# Mutating a minibinder along the strand edges of a DUF4232 domain

The binder covered two exposed strand edges of a DUF4232 domain-containing protein from Microbacteriaceae, along with the hydrophobic side chains between them and the adjoining loops.

Target: MEVTLVLTNNGSAQCALQGWPGVSFVGDGNGTQLGAPADFDRSAPHPTVTLQPGGTAQAALKIVQAGNYSESECDPKQADGFRVYPPGSTESLFVKDADVTACQSDSISLLTVKALVPGA

Starting 75-residue binder: MKEKFKLYVSENGFSYRENGNPYYYPKKDSTKIELLLGAPNPQEFTYEELLKLLIEFGYSKEEAEKIIKEIDKLQ

Predicted structure:
């Protein structure tokens, strides 16, 4: 499954973003990270994206289904959704999604994210 | 239960802020997640208006009611 992360500059000044958003499953009703964070897909360029107010940047997020692994490999747990960090940010955003299952095993990687590019 | 919910509605979902923490609730089965850098000016919704919005977003009534209860608890 592939999802597009669209980051919009809702501020009054231009900003610049470069690289990969941090993405992880979170659960337990308290933002606890479940399993490994997204791997960065470094196969394509990672340009600096300059956003005027109202401008958008986007990144593709690939989500592998937890059911592709046995329960013993995955240690599955229903997530509350995702936590997303814009590149270079210490602040995060929560995305609600009740229909996703994380693998609690750190050895299983369900998430892969591409670098930000200019939005459509 | 609140009388009013302060939300920012976008093309593919809505955003809510609590104590500076941003939360995003996408349309059901959306392939886009919209993240706002910076705080938007919210619009006010009654319970019934938010329920209607979530049904328009593709959630069942039961799913929508659960989401609203979760949002109400965040405050």
């Amino acid at each position: 499954m592939e999802v597009t992360l669209v980051l919009t500059n809702n501020g009054s000044a231009q900003c610049a973003l470069q690289g990969w958003p941090g993405v992880s499953f979170v659960g337990d009703g308290n933002g606890t990270q479940l399993g490994a964070p997204a791997d960065f897909d470094r196969s394509a360029p990672h340009p600096t994206v300059t956003l005027q107010p109202g401008g958008t940047a986007q990144a593709a997020l690939k989500i592998v289904q937890a059911g592709n692994y046995s329960e013993s490999e995955c240690d599955p747990k229903q997530a509350d959704g995702f936590r997303v960090y814009p590149p270079g940010s210490t602040e995060s955003l929560f995305v609600k999604d009740a229909d996703v299952t994380a693998c609690q095993s750190d050895s299983i990687s369900l998430l892969t994210v591409k670098a930000l590019v200019p939005g459509a | 239960m609140k009388e009013k919910f302060k939300l920012y509605v976008s093309e593919n979902g809505f955003s809510y802020r609590e104590n500076g923490n941003p939360y995003y609730y996408p349309k059901k089965d959306s392939t886009k997640i919209e993240l706002l850098l910076g705080a938007p000016n919210p619009q006010e919704f009654t319970y019934e208006e938010l329920l209607k919005l979530l049904i328009e977003f593709g959630y069942s009534k039961e799913e929508a009611e659960k989401i609203i209860k979760e949002i109400d608890k965040l405050q």

The binder's third strand paired with target Phe94 and Lys96, and its fourth with target Thr4, Val6 and Thr8. Binder Lys28 and Glu70 formed salt bridges with target Asp99 and Lys96, respectively. All structures and binding effects here came from computational prediction, not from experiments.

Every mutation was made in the binder's running best, initially the starting design.

## 1. p.Lys32Asn

This mutation was predicted to be harmful. In the fourth strand, lysine and asparagine both only grazed target Thr4. A few contacts appeared elsewhere, so the interface did not explain the decline. Asparagine's low strand propensity may have mattered.

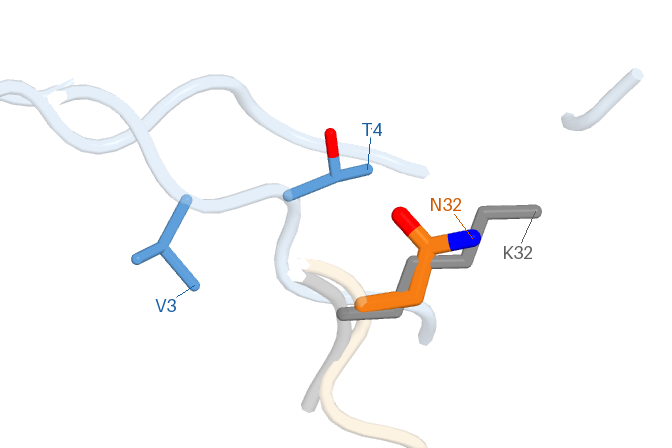
The p.Lys32Asn site near target Val3 and Thr4, with the old side chain gray, the new one orange and target residues blue. Each close-up shows one of several predicted models, with close polar atoms joined by dashes; the discussion ignores those that don't recur across predictions.

## 2. p.Pro22Val/p.Tyr23Ile

Together these were predicted to be harmless. In the third strand, Val22 kept proline's contact with target Leu93 and its backbone hydrogen bond to Phe94. Ile23 still met target Phe94 and also reached Lys96. With no clear gain, the starting design stayed.

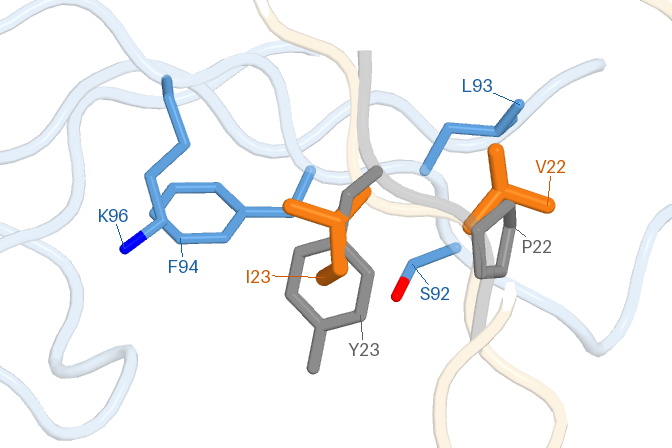
p.Pro22Val/p.Tyr23Ile beside target Ser92, Leu93, Phe94 and Lys96.

## 3. p.Pro22Thr

This design was predicted to bind better and became the running best. Threonine preserved proline's contacts, while binder Asn21, Tyr23 and Leu37 gained contacts with target Phe94, Lys96 and Leu7, respectively. An unfavorable approach of binder Asp29 to target Asp99 disappeared. Threonine may have suited this edge strand better than rigid proline, although valine, also strand-friendly, had brought no gain alongside Ile23.

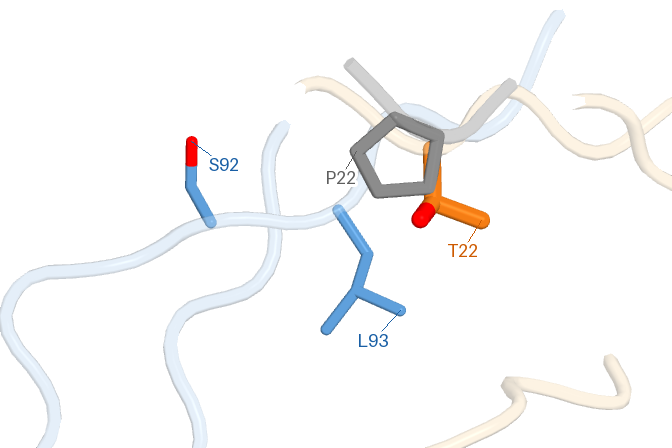
p.Pro22Thr beside target Ser92 and Leu93.

## 4. p.Pro40Glu

This loop mutation was predicted to be tolerated. Proline had rested against target Asn10, whereas glutamate added backbone hydrogen bonding there and touched Gly11. The extra contacts brought no clear benefit, and the mutation was not kept.

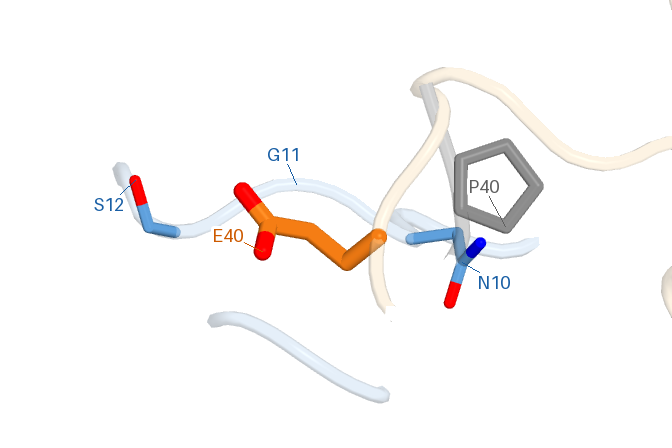
p.Pro40Glu near target Asn10, Gly11 and Ser12.

## 5. p.Tyr23Leu/p.Lys32Asn

The pair was expected to reduce affinity sharply. Leu23 held target Phe94 but no longer reached Lys96, and Asn32 again only brushed target Thr4. Binder Lys28 lost its salt bridge to target Asp99, though binder Arg17 gained one with target Glu91. Given trial 1, Asn32 probably contributed.

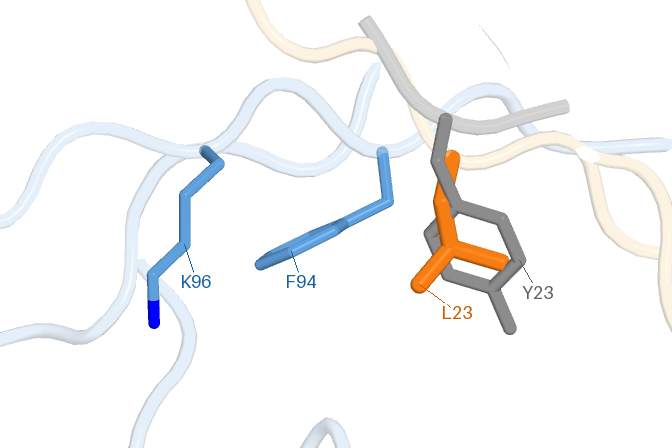
p.Tyr23Leu beside target Phe94 and Lys96.

## 6. p.Ile33Leu/p.Leu35Ala

This combination was predicted to be severely damaging, and the binder could not be placed reliably. Ile33 had lain against target Leu5 and Val95, and Leu35 against Leu7, Val84 and Leu93. Reshaping one side chain while truncating the other may have undermined the fourth strand's fit.

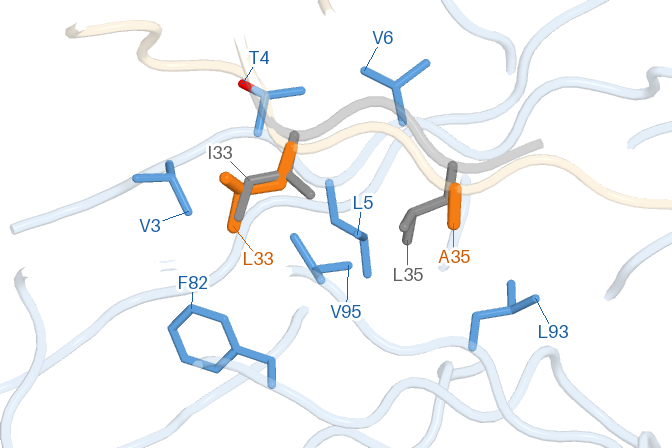
p.Ile33Leu/p.Leu35Ala with the surrounding target residues, including Leu5, Leu93 and Val95.

## 7. p.Tyr8Phe/p.Lys32Ser

This variant was predicted to bind worse. Position 8, in the first strand, had no consistent target contact either way, and Ser32 only skimmed target Thr4 and Val6. Binder Thr22 and Ile33's neighbor Leu35 lost side-chain contacts with target Leu93 and Leu7, respectively, and binder Asp29 again approached target Asp99. The effect seemed indirect.

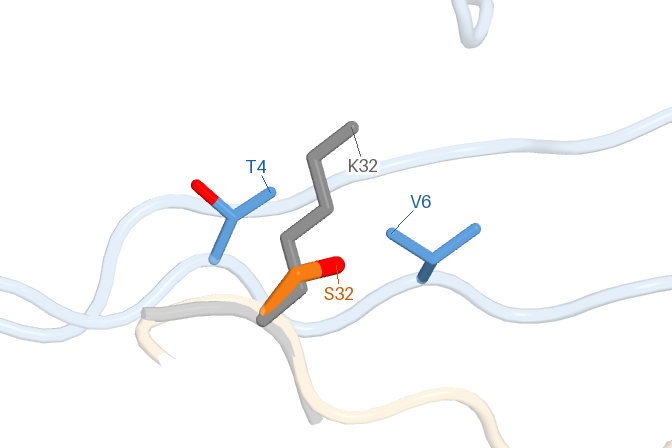
p.Lys32Ser near target Thr4 and Val6.

## 8. p.Thr22Gln/p.Tyr23Glu

These mutations were predicted to destabilize the complex greatly. Gln22 added a backbone hydrogen bond to target Ser92, but Glu23 lost tyrosine's contact with target Lys96, and binder Asn21 left target Phe94. A carboxylate was plausibly a poor cover for that aromatic ring, though neither mutation was tried alone.

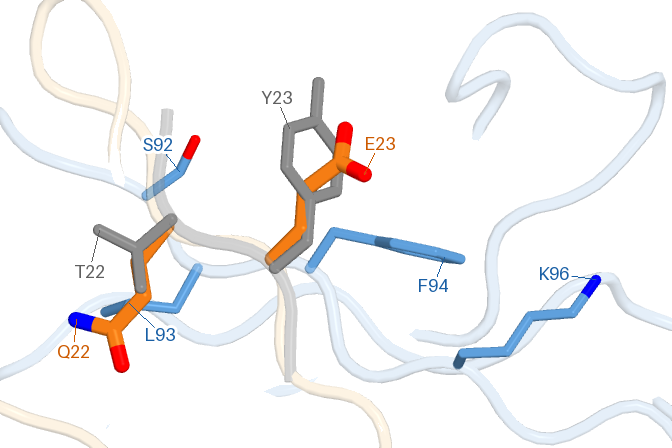
p.Thr22Gln/p.Tyr23Glu beside target Ser92, Leu93, Phe94 and Lys96.

## 9. p.Tyr8Arg/p.Asn21Leu

A drop in affinity was expected for this pair. Arg8, like tyrosine, made no lasting target contact. Asn21 had leaned on target Phe94, whereas Leu21 scarcely reached Ser92, and binder Tyr23 lost target Lys96. The third strand may have been seated less snugly.

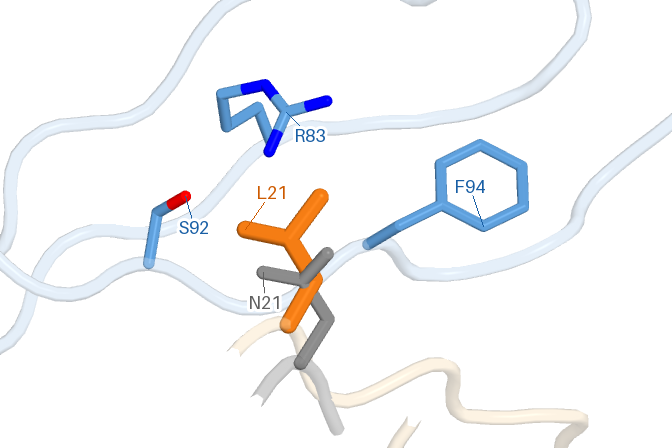
p.Asn21Leu near target Arg83, Ser92 and Phe94.

## 10. p.Leu36Tyr/p.Leu37Ala

This double mutation was predicted to be damaging. Tyr36 retained leucine's contact with target Thr8. Ala37 still hydrogen-bonded through its backbone but gave up leucine's packing against target Leu7, Thr8, Leu17 and Pro86. Leaving that largely nonpolar patch unfilled was the likelier cause.

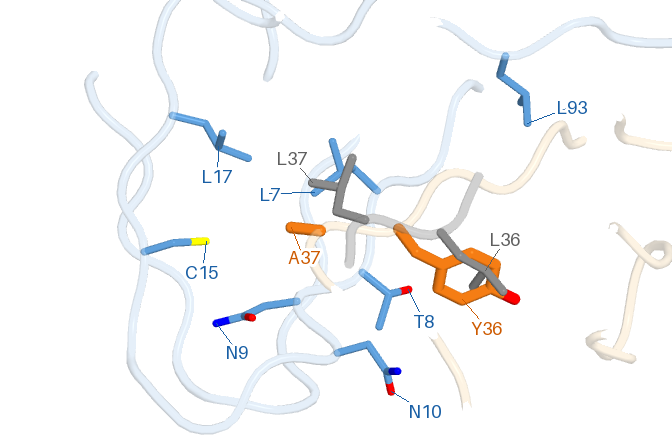
p.Leu36Tyr/p.Leu37Ala with nearby target residues, including Leu7, Thr8 and Leu17.

## 11. p.Tyr24Arg/p.Lys28Ala

The resulting binder was predicted to bind far worse, with no trustworthy model of the complex. Tyr24 had covered target Val95 while its backbone paired with Phe94 and Lys96, and Lys28 had bridged to target Asp99. Placing charge at a nonpolar site or removing the salt bridge could each have been costly.

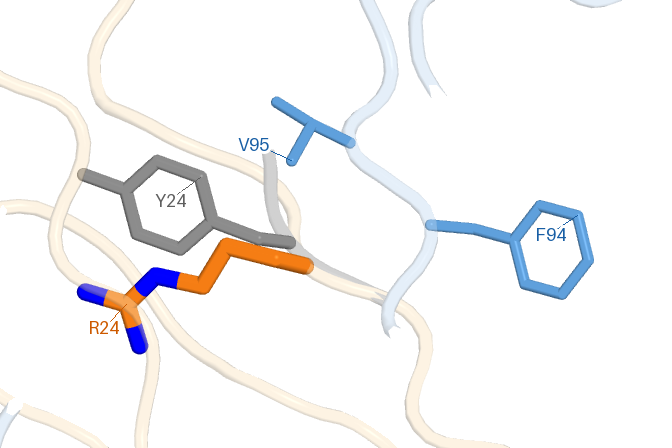
p.Tyr24Arg beside target Phe94 and Val95.

## 12. p.Ile33Met/p.Leu36Arg

A large loss of affinity was expected here. Met33 kept target Leu5 and Val95 and also reached Val3 and Phe82, while Arg36 traded target Thr8 for Asn10. Binder Asp29 again neared target Asp99. Methionine's extra reach may not have compensated for losing a β-branched, strand-favoring residue.

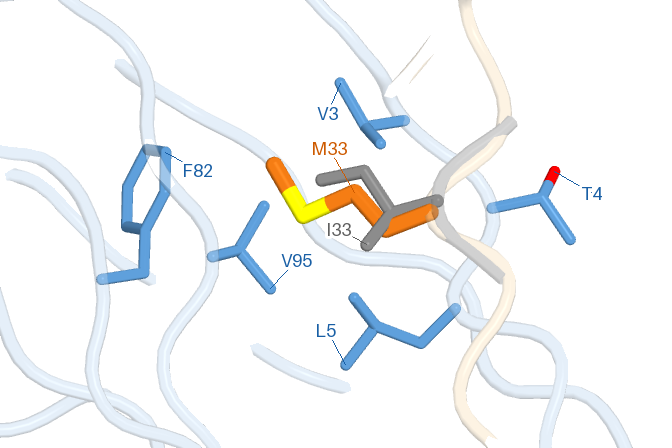
p.Ile33Met among target Val3, Thr4, Leu5, Phe82 and Val95.

## 13. p.Tyr8Asp

This mutation was predicted to be harmless and was not retained. Neither side chain engaged the target consistently. Such tolerance hinted that the partner mutations mattered more in trials 7 and 9.

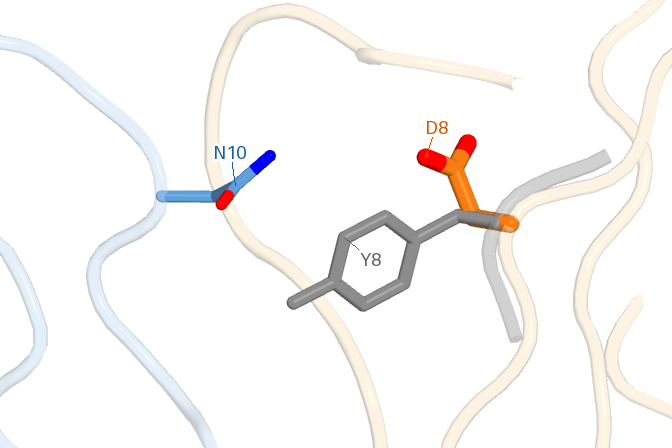
p.Tyr8Asp with target Asn10.

## 14. p.Thr22Pro/p.Thr31Asp

The pair was predicted to be very harmful. Both positions kept their contacts, including the backbone bond from loop residue 31 to target Thr4. However, restoring proline reversed trial 3: binder Asn21 and Tyr23 lost target Phe94 and Lys96, and binder Asp29 returned toward target Asp99. Another acid in that loop may have compounded the cost.

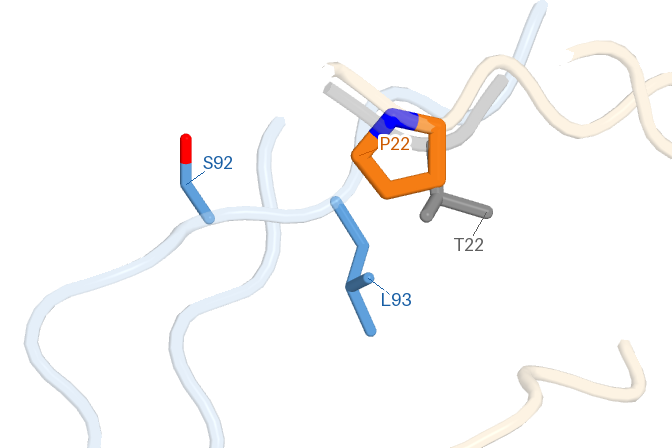
p.Thr22Pro beside target Ser92 and Leu93.

## 15. p.Leu35Asp

This mutation was predicted to be tolerated, leaving the running best unchanged. Aspartate lost leucine's contacts with target Leu7 and Val84 but kept Leu93 and the backbone bonds to Val6 and Thr8. Charge is usually costly in such nonpolar surroundings, so backbone pairing perhaps mattered more here than hydrophobicity.

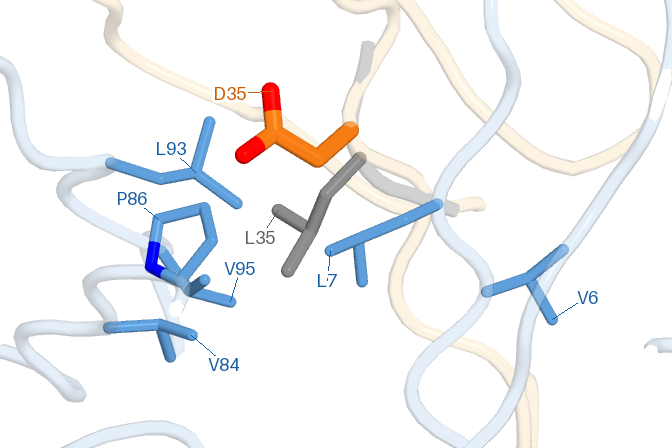
p.Leu35Asp near target Leu7, Val84 and Leu93.

## 16. p.Lys32Asp/p.Leu35His

Together these were predicted to destabilize the complex substantially. His35 made the same contacts as the tolerated aspartate, and Asp32, like lysine, hardly touched target Thr4. Binder Asn21 and Tyr23 lost target Phe94 and Lys96. Earlier results cast suspicion on Asp32, although histidine's bulk could also have contributed.

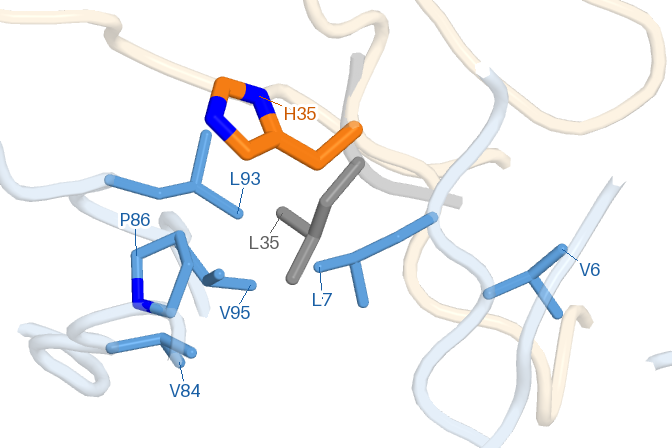
p.Leu35His near target Leu7, Val84 and Leu93.

## 17. p.Lys32His/p.Ile33Val

This design was predicted to bind worse. His32 sat more firmly against target Thr4, and Val33 kept isoleucine's contacts while adding target Val3. The contacts offered no explanation, but once again a decline accompanied the loss of Lys32.

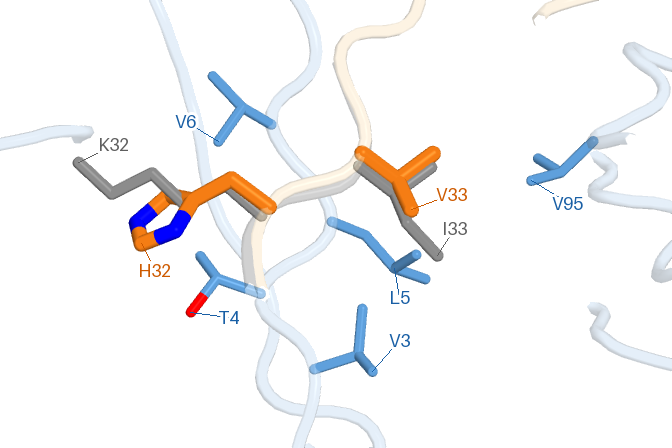
p.Lys32His/p.Ile33Val beside target Val3, Thr4, Leu5, Val6 and Val95.

## 18. p.Leu35Ile/p.Pro40Glu

This pair was expected to enhance affinity, and both mutations entered the running best. Ile35 kept the backbone bonds and target Leu7 and Leu93, but lost Val84. Glu40 held no persistent contact, while binder Tyr24 gained target Leu93. Since Glu40 alone had been neutral, isoleucine's strand preference was a plausible source, although Ile35 was never tried alone.

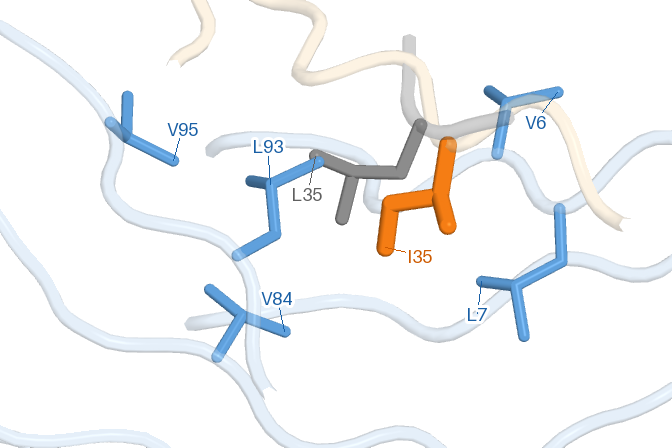
p.Leu35Ile among target Val6, Leu7, Val84, Leu93 and Val95.

## 19. p.Ser10Val/p.Asp29Gly

These mutations were predicted to be advantageous and were carried forward. Neither site had steady target contacts before or after, yet binder Leu36, Leu37 and Glu40 gained interactions with target Thr8, Pro86 and Asn10, respectively. Valine may have steadied the first strand, and glycine removed an acid that had repeatedly strayed toward target Asp99. Their contributions could not be separated.

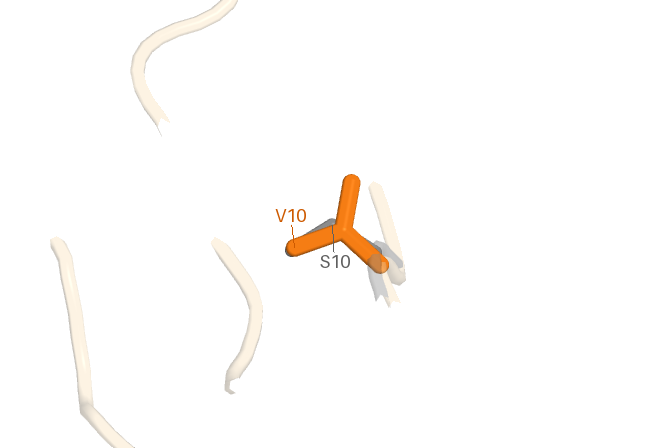
p.Ser10Val, with no target residue close enough to be drawn.

## The final design and the target's preferences

The best design overall carried p.Ser10Val/p.Pro22Thr/p.Asp29Gly/p.Leu35Ile/p.Pro40Glu. It had a confidently modelled interface and was predicted to bind far better than the start.

Final binder: MKEKFKLYVVENGFSYRENGNTYYYPKKGSTKIEILLGAENPQEFTYEELLKLLIEFGYSKEEAEKIIKEIDKLQ

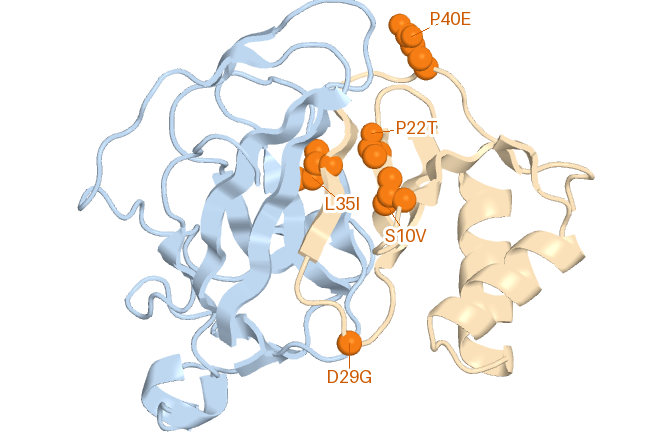
The final complex, with the target pale blue, the binder pale orange and side chains that differ from the start shown as orange spheres.

The predictions favored backbone pairing along both target edges, through binder positions 22 and 24 on one side and 31, 33, 35 and 37 on the other. Threonine was preferred to proline at 22, with tyrosine or isoleucine at 23 against target Phe94.

Between the edges, the best models placed nonpolar binder side chains: Tyr24 over target Leu93 and Val95, Ile33 against Val3, Leu5 and Val95, and Leu37 against Leu7, Leu17 and Pro86. Binder position 35 carried isoleucine but also tolerated aspartate. The salt bridges from binder Lys28 and Glu70 to target Asp99 and Lys96 persisted.

The predictions argued against replacing binder Lys32, despite its slight contact. Mostly on evidence from paired mutations, they also disfavored replacing binder Ile33, shrinking Leu37, putting charge at 23 or 24, and placing acids in the loop near target Asp99. Extra contacts alone were a poor guide to predicted affinity.